Target, Immunity protein 50 from Streptomyces: MQWITLLNNPEGINAIYLQDPPDLHGVRIHEVSLQVEGPTLKLRFDLPAHPDHPPRKWLAQKYNTVQVELSFSGLKSISLSGFGTDISTDVSLTGEDGVNVKATSAGFHLQANATTAFVSKLSAYANEL

Starting minibinder, 63 residues: DKDKDKYYLELILYTKDGKPYVQLNIYNKKGDKVLKLIFPAEKNKEQVEQLIDVFIQILESFQ

Predicted complex (target, then binder):
Amino acid sequence: MQWITLLNNPEGINAIYLQDPPDLHGVRIHEVSLQVEGPTLKLRFDLPAHPDHPPRKWLAQKYNTVQVELSFSGLKSISLSGFGTDISTDVSLTGEDGVNVKATSAGFHLQANATTAFVSKLSAYANEL
Amino acid sequence: DKDKDKYYLELILYTKDGKPYVQLNIYNKKGDKVLKLIFPAEKNKEQVEQLIDVFIQILESFQ
Repeated sequence: MQWITLLNNPEGINAIYLQDPPDLHGVRIHEVSLQVEGPTLKLRFDLPAHPDHPPRKWLAQKYNTVQVELSFSGLKSISLSGFGTDISTDVSLTGEDGVNVKATSAGFHLQANATTAFVSKLSAYANEL
Repeated sequence: DKDKDKYYLELILYTKDGKPYVQLNIYNKKGDKVLKLIFPAEKNKEQVEQLIDVFIQILESFQ
């Protein structure tokens, strides 16, 4: 199952790719946040593929990298450890009893179950090299 | 945990300039940030893990 199909609001991401958005393999996690309201987990990371149908604003700025913040609201369970520098991990979403997210690599562990998942921020920037 | 006022707690783990940080924010019900604590995560790994564990316990108590 494509991870995008598990989101409430996939339209913004679907609009910037001609076909399917990339799978979430080896993505770099920039931020993990927890909020008592919800409770909510947020993940911010770069997509591993450049947009092939970008908005005109992104083309004009020569942006080549898409950054996404996913929010998982109504958290039922959360396990988190090992946040550090240069987290590169696969991010897996599954749709049993709400939405499940798992991102585990050497030294980093994240697993959560939530009622719903959605894109809370979508942006781009120019990544050199 | 206070009288009738509700506080919003937020724990943020992030990288900036290639270095890991932990930030704890507390807001009052008006949305004012009444506490902001930032720690470098690289030198405080044990304390960061303890803070994550405590924060998760707090989340579970609000359920």

The site is an exposed strand edge on the target, H30 to V36, together with the neighboring stretch from L75 to T85. The binder's first strand pairs with that edge, its L9, L11, L13 and T15 making backbone hydrogen bonds to target V36, L34, V32 and H30. The binder's helix covers the hydrophobic side chains of target L34, V36, I78 and L80. All structures and binding effects here are model predictions, not experimental findings.

Trial 1 is I12E/E49R, and the variant's affinity is estimated to be far lower than that of the starting design, the current lead. Binder I12 lies against target E31 and S33, while binder E49 touches target S81 and hydrogen-bonds to the G82 backbone. The variant cannot be placed reliably, so its contacts are unknown. A glutamate beside target E31 may be repelled, but the charge reversal at 49 could also matter.

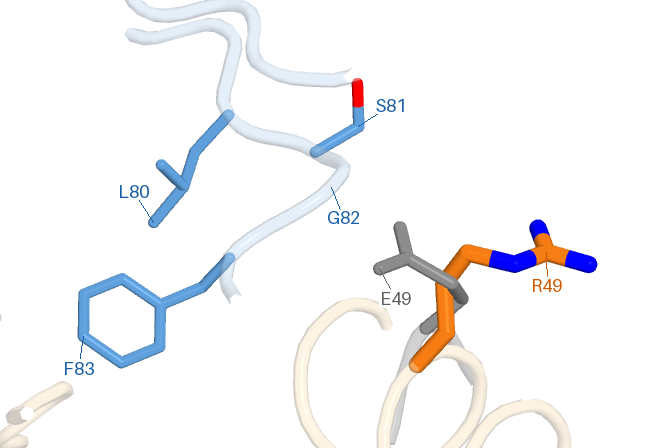
E49R overlaid on the earlier pose near target L80, S81, G82 and F83, with the old side chain gray, the new one orange and target residues blue. These views use one predicted model apiece and draw its polar contacts as dashes; the discussion ignores those that don't recur across predictions.

If trial 2's L13I/D53E is engineered in, the target is predicted to find the binder a looser partner. Binder L13 reaches target V32, L80 and F83. Isoleucine keeps the backbone bond, but its side chain meets only L80, and binder I12 and T15 let go of target S33 and F83. Position 53 has no lasting contact either way, so the earlier branching of isoleucine is the likelier cause.

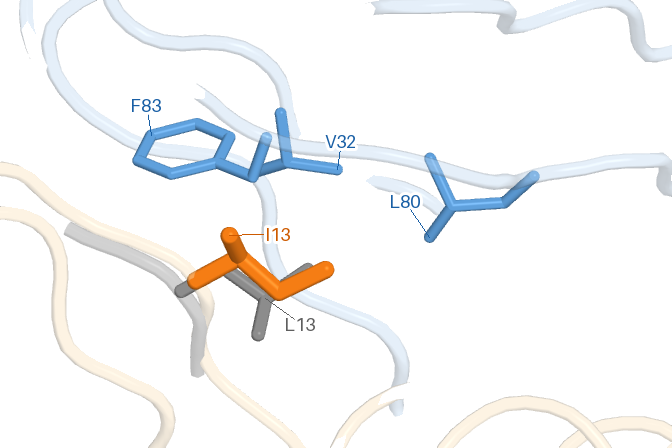
L13I with target V32, L80 and F83.

In trial 3, L9M/L11T is predicted to hinder binding severely. Both binder leucines pair through their backbones with the target strand, and L9 also leans on target V36. No dependable complex emerges. Threonine is smaller and more polar than leucine and may leave the interior underfilled, though the swaps cannot be separated.

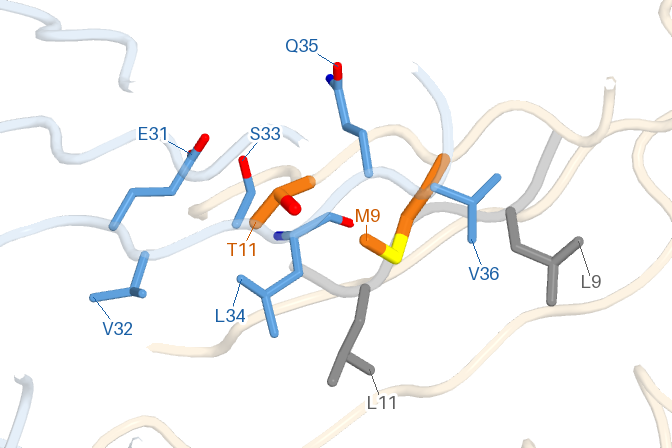
L9M/L11T overlaid on the earlier pose along target E31 to V36.

In trial 4, E10Q/F62L keeps computed binding steady. Binder Q10 still rests against target Q35 but loses the glutamate's hydrogen bond to it. Leucine at 62 covers target V36 as phenylalanine does, suggesting that this contact needs no ring.

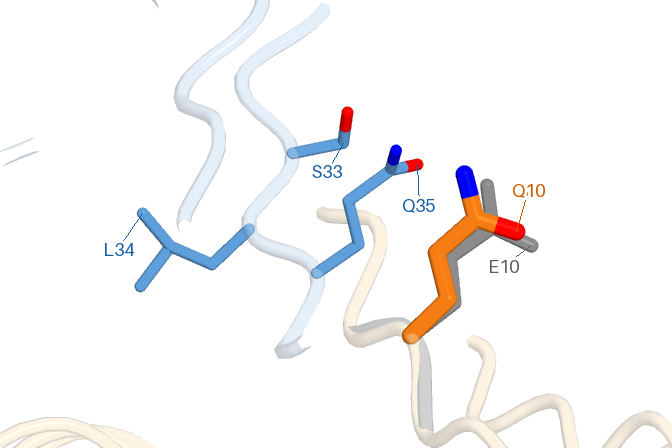
E10Q with target S33, L34 and Q35.

Trial 5 is L9V/L11Y, whose modelled grip on the target is far looser than before. The leucines that pair with target V36 and L34 are again replaced, and again the binder finds no reliable placement. A bulky tyrosine with a polar tip may not fit where L11 sits.

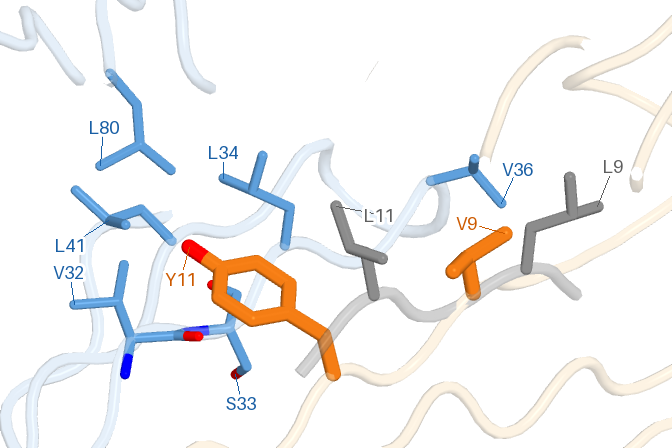
L9V/L11Y overlaid on the earlier pose near target V32, L34, V36, L41 and L80.

For trial 6, P20A/I58V, affinity is estimated to be close to that of the current lead. Alanine on the binder's second strand meets target F83, G84 and T85 just as proline does. Valine at 58 gives up a faint touch on target V36. Binder F55 also leaves V36, while binder E42 reaches target T85, with no evident net effect.

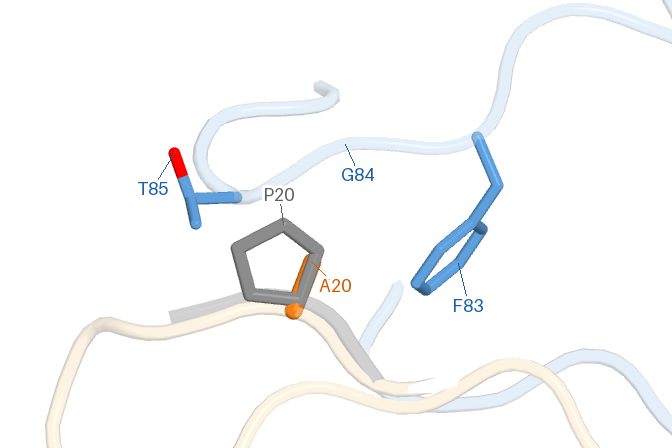
P20A with target F83, G84 and T85.

With trial 7's L11F/F62M, the target is expected to find the binder a much looser partner. Binder F11 keeps the backbone bond to target L34 and adds side-chain contact with it, and M62 still meets target V36. Binder L13, however, loses target L80. The larger ring at 11 may wedge the surfaces apart, so an added contact need not mean a better fit.

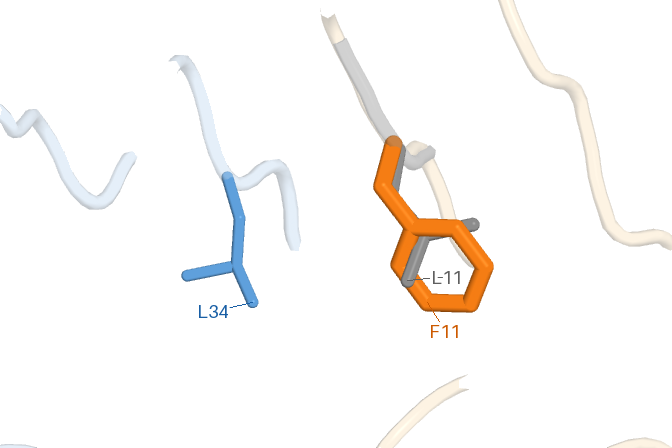
L11F with target L34.

In trial 8, Y21W/I52F is predicted to hinder binding badly. Binder F52 meets target L80, as isoleucine does. W21 drops the tyrosine's marginal contact with target F83, and binder T15 loses F83 too. These small shifts hardly explain so large a drop, though either bigger ring could cause crowding.

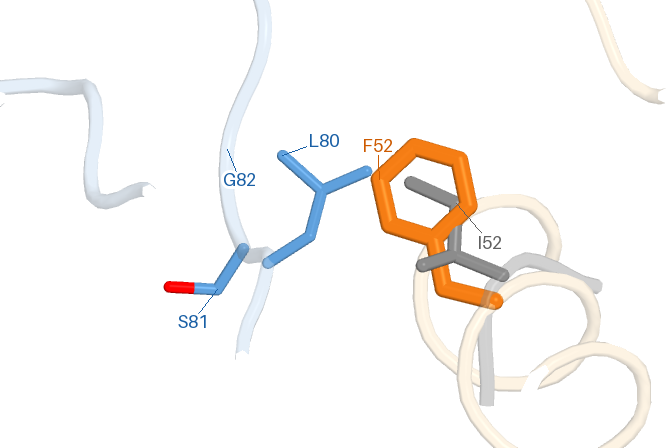
I52F with target L80, S81 and G82.

In trial 9, Y8D/E10Q raises predicted binding, and the variant becomes the current lead. Binder Y8 simply rests against target E37, whereas aspartate hydrogen-bonds to target Q35 and to the E37 backbone. Binder Q10 stays against Q35 and moves its hydrogen bond to target S33. These polar bonds seem to outweigh the like charges of D8 and E37, along with the lost contacts of binder L13 and P20 with target L80 and F83. The neutral result with E10Q in trial 4 points toward D8, though the two may work together.

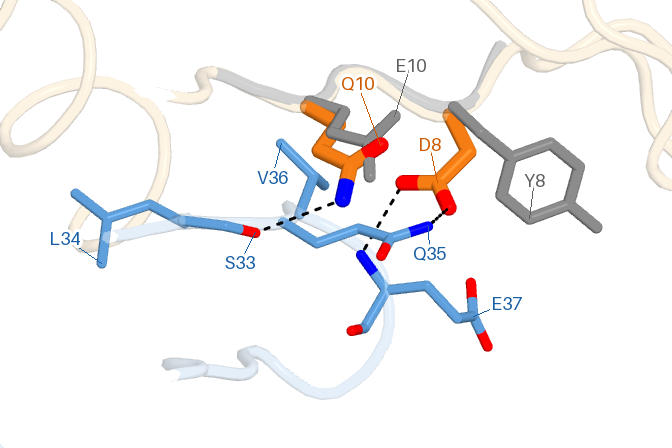
Y8D/E10Q along target S33 to E37.

Trial 10 is Y14P/L59Q, with a predicted grip far looser than before. Binder Y14 lies against target E31 and binder L59 against target L34 and V36, and the variant has no trustworthy bound structure. Proline may distort the pairing strand, and glutamine brings a polar amide to a hydrophobic patch. Either could be enough.

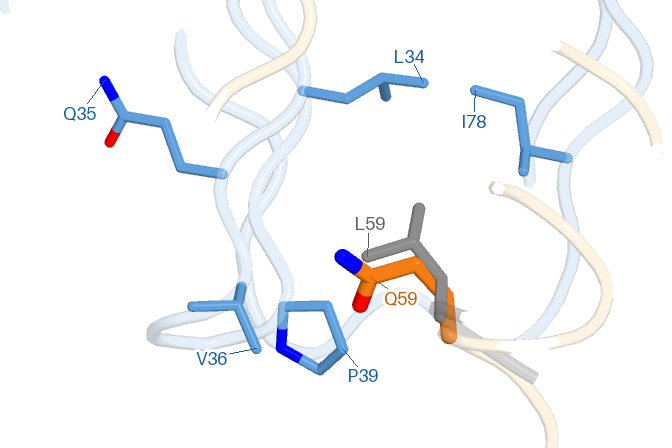
L59Q with target L34, Q35, V36, P39 and I78.

For trial 11, I12N/I56V, affinity is estimated to be lower than that of the current lead. Binder N12 trades isoleucine's contact with target E31 and S33 for a hydrogen bond to S33, while the shorter V56 still reaches target I78. Small gains elsewhere, at target V32, V36 and F83, do not compensate. Both swaps remove hydrophobic surface, and asparagine is also a poorer strand former, which may explain the loss.

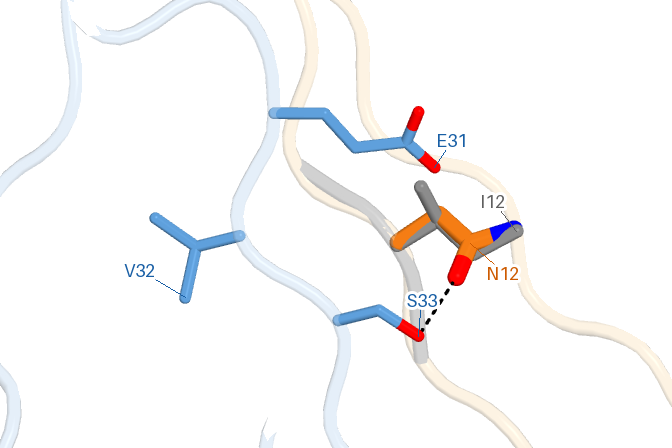
I12N with target E31, V32 and S33.

Given trial 12's D8T/L11Y, the target is predicted to find the binder a far looser partner. The swaps replace binder D8, with its bonds to target Q35 and E37, and the leucine opposite target L34. The complex is too uncertain to read. L11Y is shared with trial 5 and is the stronger suspect, so little is learned about threonine at 8.

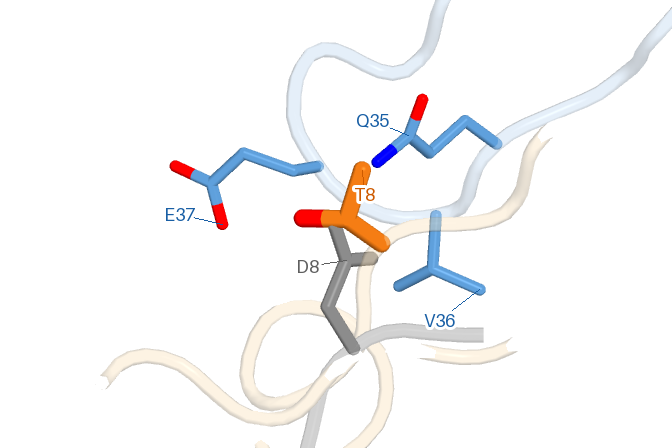
D8T overlaid on the earlier pose near target Q35, V36 and E37.

In trial 13, Y27N/L59E hinders modelled binding. Binder E59 hydrogen-bonds to the backbone of target Q35 and touches P39, but gives up leucine's cover of L34 and V36. Binder N27 loses a glancing contact with Q35. Nearby binder I56 and I58 pick up target L80 and V36, yet a charge at this hydrophobic patch probably costs more than these gains repay.

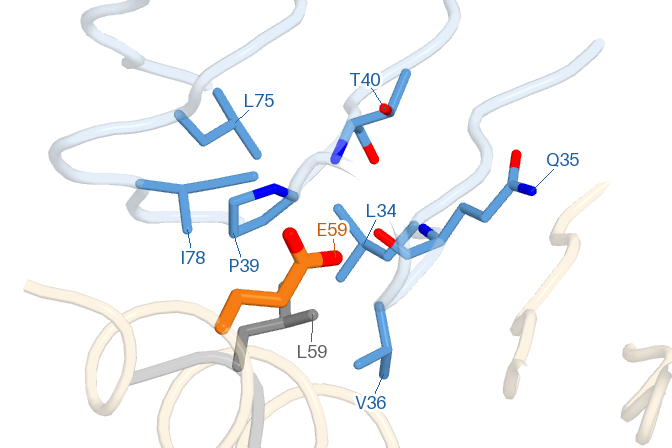
L59E with target L34, Q35, V36, P39, L75 and I78.

In trial 14, L11P/F62Y sharply lowers predicted binding. Binder L11 pairs with target L34 and F62 covers target V36, but the variant cannot be positioned with confidence. Proline has no backbone NH to donate, so it likely breaks the strand pairing, masking any effect of Y62.

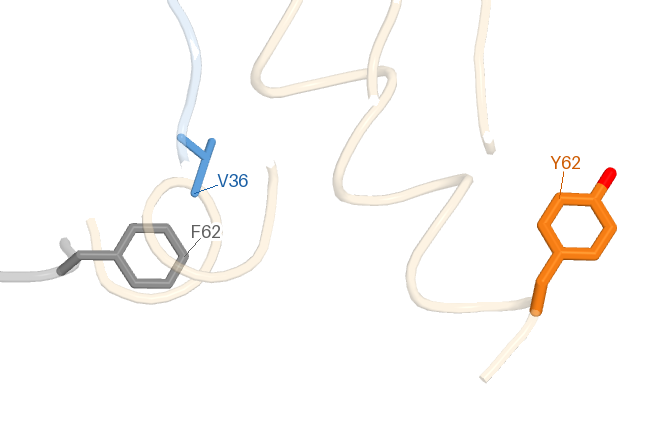
F62Y overlaid on the earlier pose near target V36.

Trial 15 is P20A/Q63M, whose predicted grip is tighter than before, making it the current lead. The binder's terminal Q63 only grazes target L75, while methionine lies along L75, K76, S77 and I78. Binder A20 adds target F83 to proline's contact with G84, and binder I56 gains target L80. Since P20A was part of a neutral pair in trial 6, the flexible, hydrophobic methionine is the likelier source of the gain.

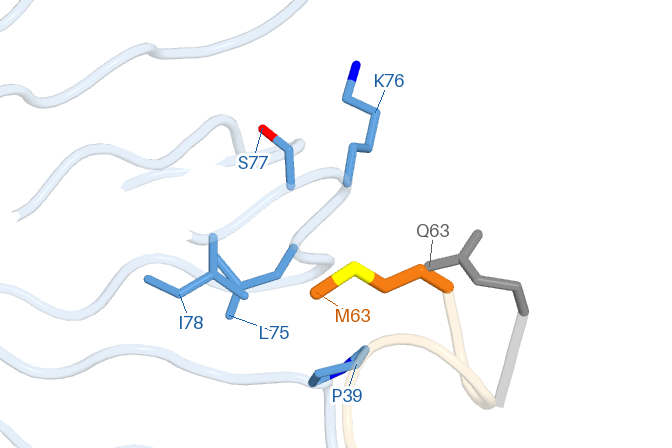
Q63M with target P39 and L75 to I78.

For trial 16, L9A/Q47E, affinity is estimated to be close to that of the current lead. Binder A9 keeps the backbone bond to target V36 and loses the side-chain contact, while position 47 stays clear of the target. The backbone seems to be what counts at 9, which casts further suspicion on position 11 in trials 3 and 5.

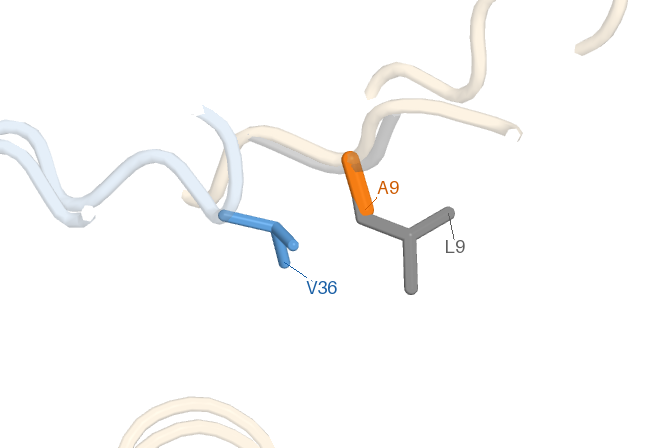
L9A with target V36.

With trial 17's D53E/F62H, the target is expected to find the binder an essentially unchanged partner. Histidine at binder 62 meets target V36 as phenylalanine does, and position 53 again makes no sustained contact. This tolerance supports L13I as the cause of the loss in trial 2.

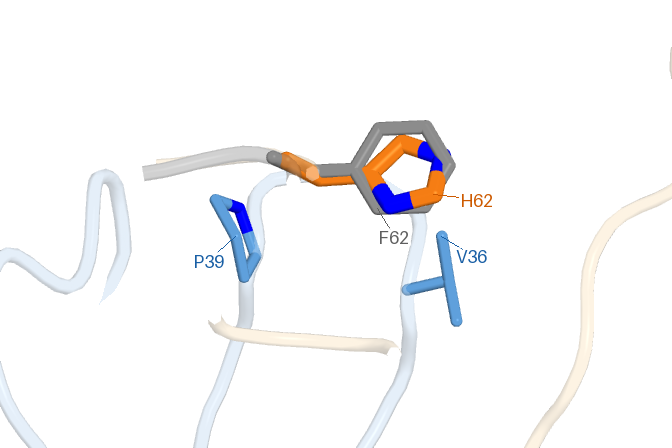
F62H with target V36 and P39.

In trial 18, L11I/I52L is predicted to be binding-neutral. Binder I11 keeps the backbone bond to target L34 and touches its side chain, L52 still meets target L80, and binder Q10 shifts its hydrogen bond from target S33 to Q35. Both swaps preserve size and hydrophobicity, which may be why isoleucine is accepted at 11 when the other replacements appear not to be.

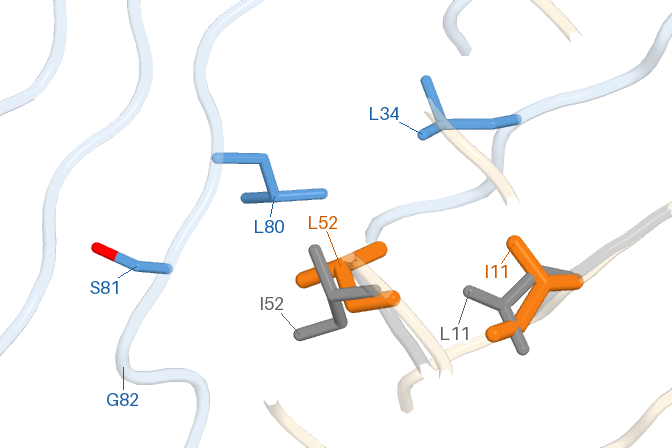
L11I/I52L with target L34, L80, S81 and G82.

In trial 19, E49D/L59F lowers computed binding. Binder D49 retains the contacts with target S81 and the G82 backbone. F59 spreads beyond target L34 and V36 to Q35, P39, L75 and I78, but binder I56 loses target L80 and M63 loses I78. The ring may be displacing its neighbors, though the shorter acid at 49 could contribute.

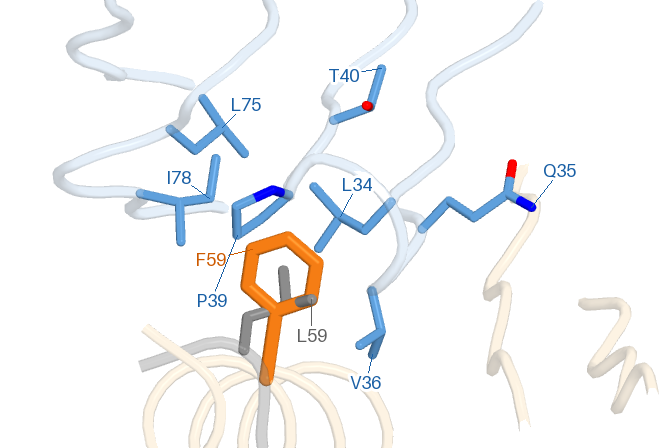
L59F with target L34, Q35, V36, P39, L75 and I78.

The best design overall is the one from trial 15, carrying Y8D/E10Q/P20A/Q63M. It has a confidently modelled interface and is predicted to bind far better than the start.

Final sequence: DKDKDKYDLQLILYTKDGKAYVQLNIYNKKGDKVLKLIFPAEKNKEQVEQLIDVFIQILESFM

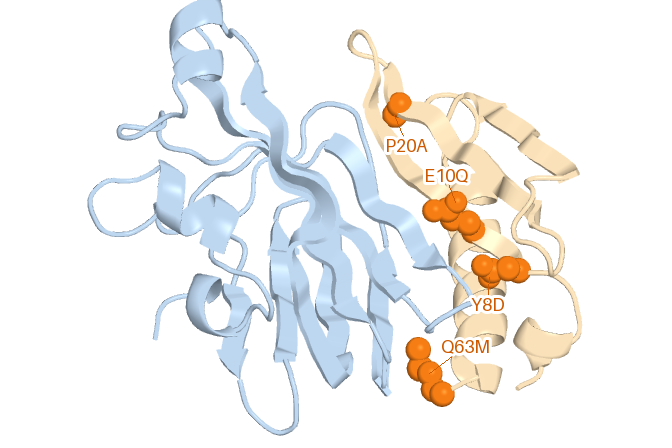
The final complex, with the target pale blue, the binder pale orange and the side chains that differ from the start as orange spheres.

For this target, the predictions favor an unbroken binder strand whose positions 9, 11, 13 and 15 pair with the target edge from H30 to V36. Leucine or isoleucine suits 11, leucine suits 13 and isoleucine suits 12. On the strand's polar face, aspartate at 8 with glutamine at 10 supplies hydrogen bonds to target S33, Q35 and the E37 backbone. The helix does best with medium aliphatic side chains at 52, 56 and 59 over target L80, I78, L34 and V36, followed by methionine at 63 along target L75 to I78. There is more freedom at binder 9 and 20, which accept alanine, and at 62, which accepts leucine or histidine.

Because every swap was tried in a pair, the cautions are inferences. The predictions argue against proline in the pairing strand, aromatic rings at 11, 52 or 59, and polar or charged side chains at 11, 12 or 59. A snug fit at these positions appears to matter more than extra contacts.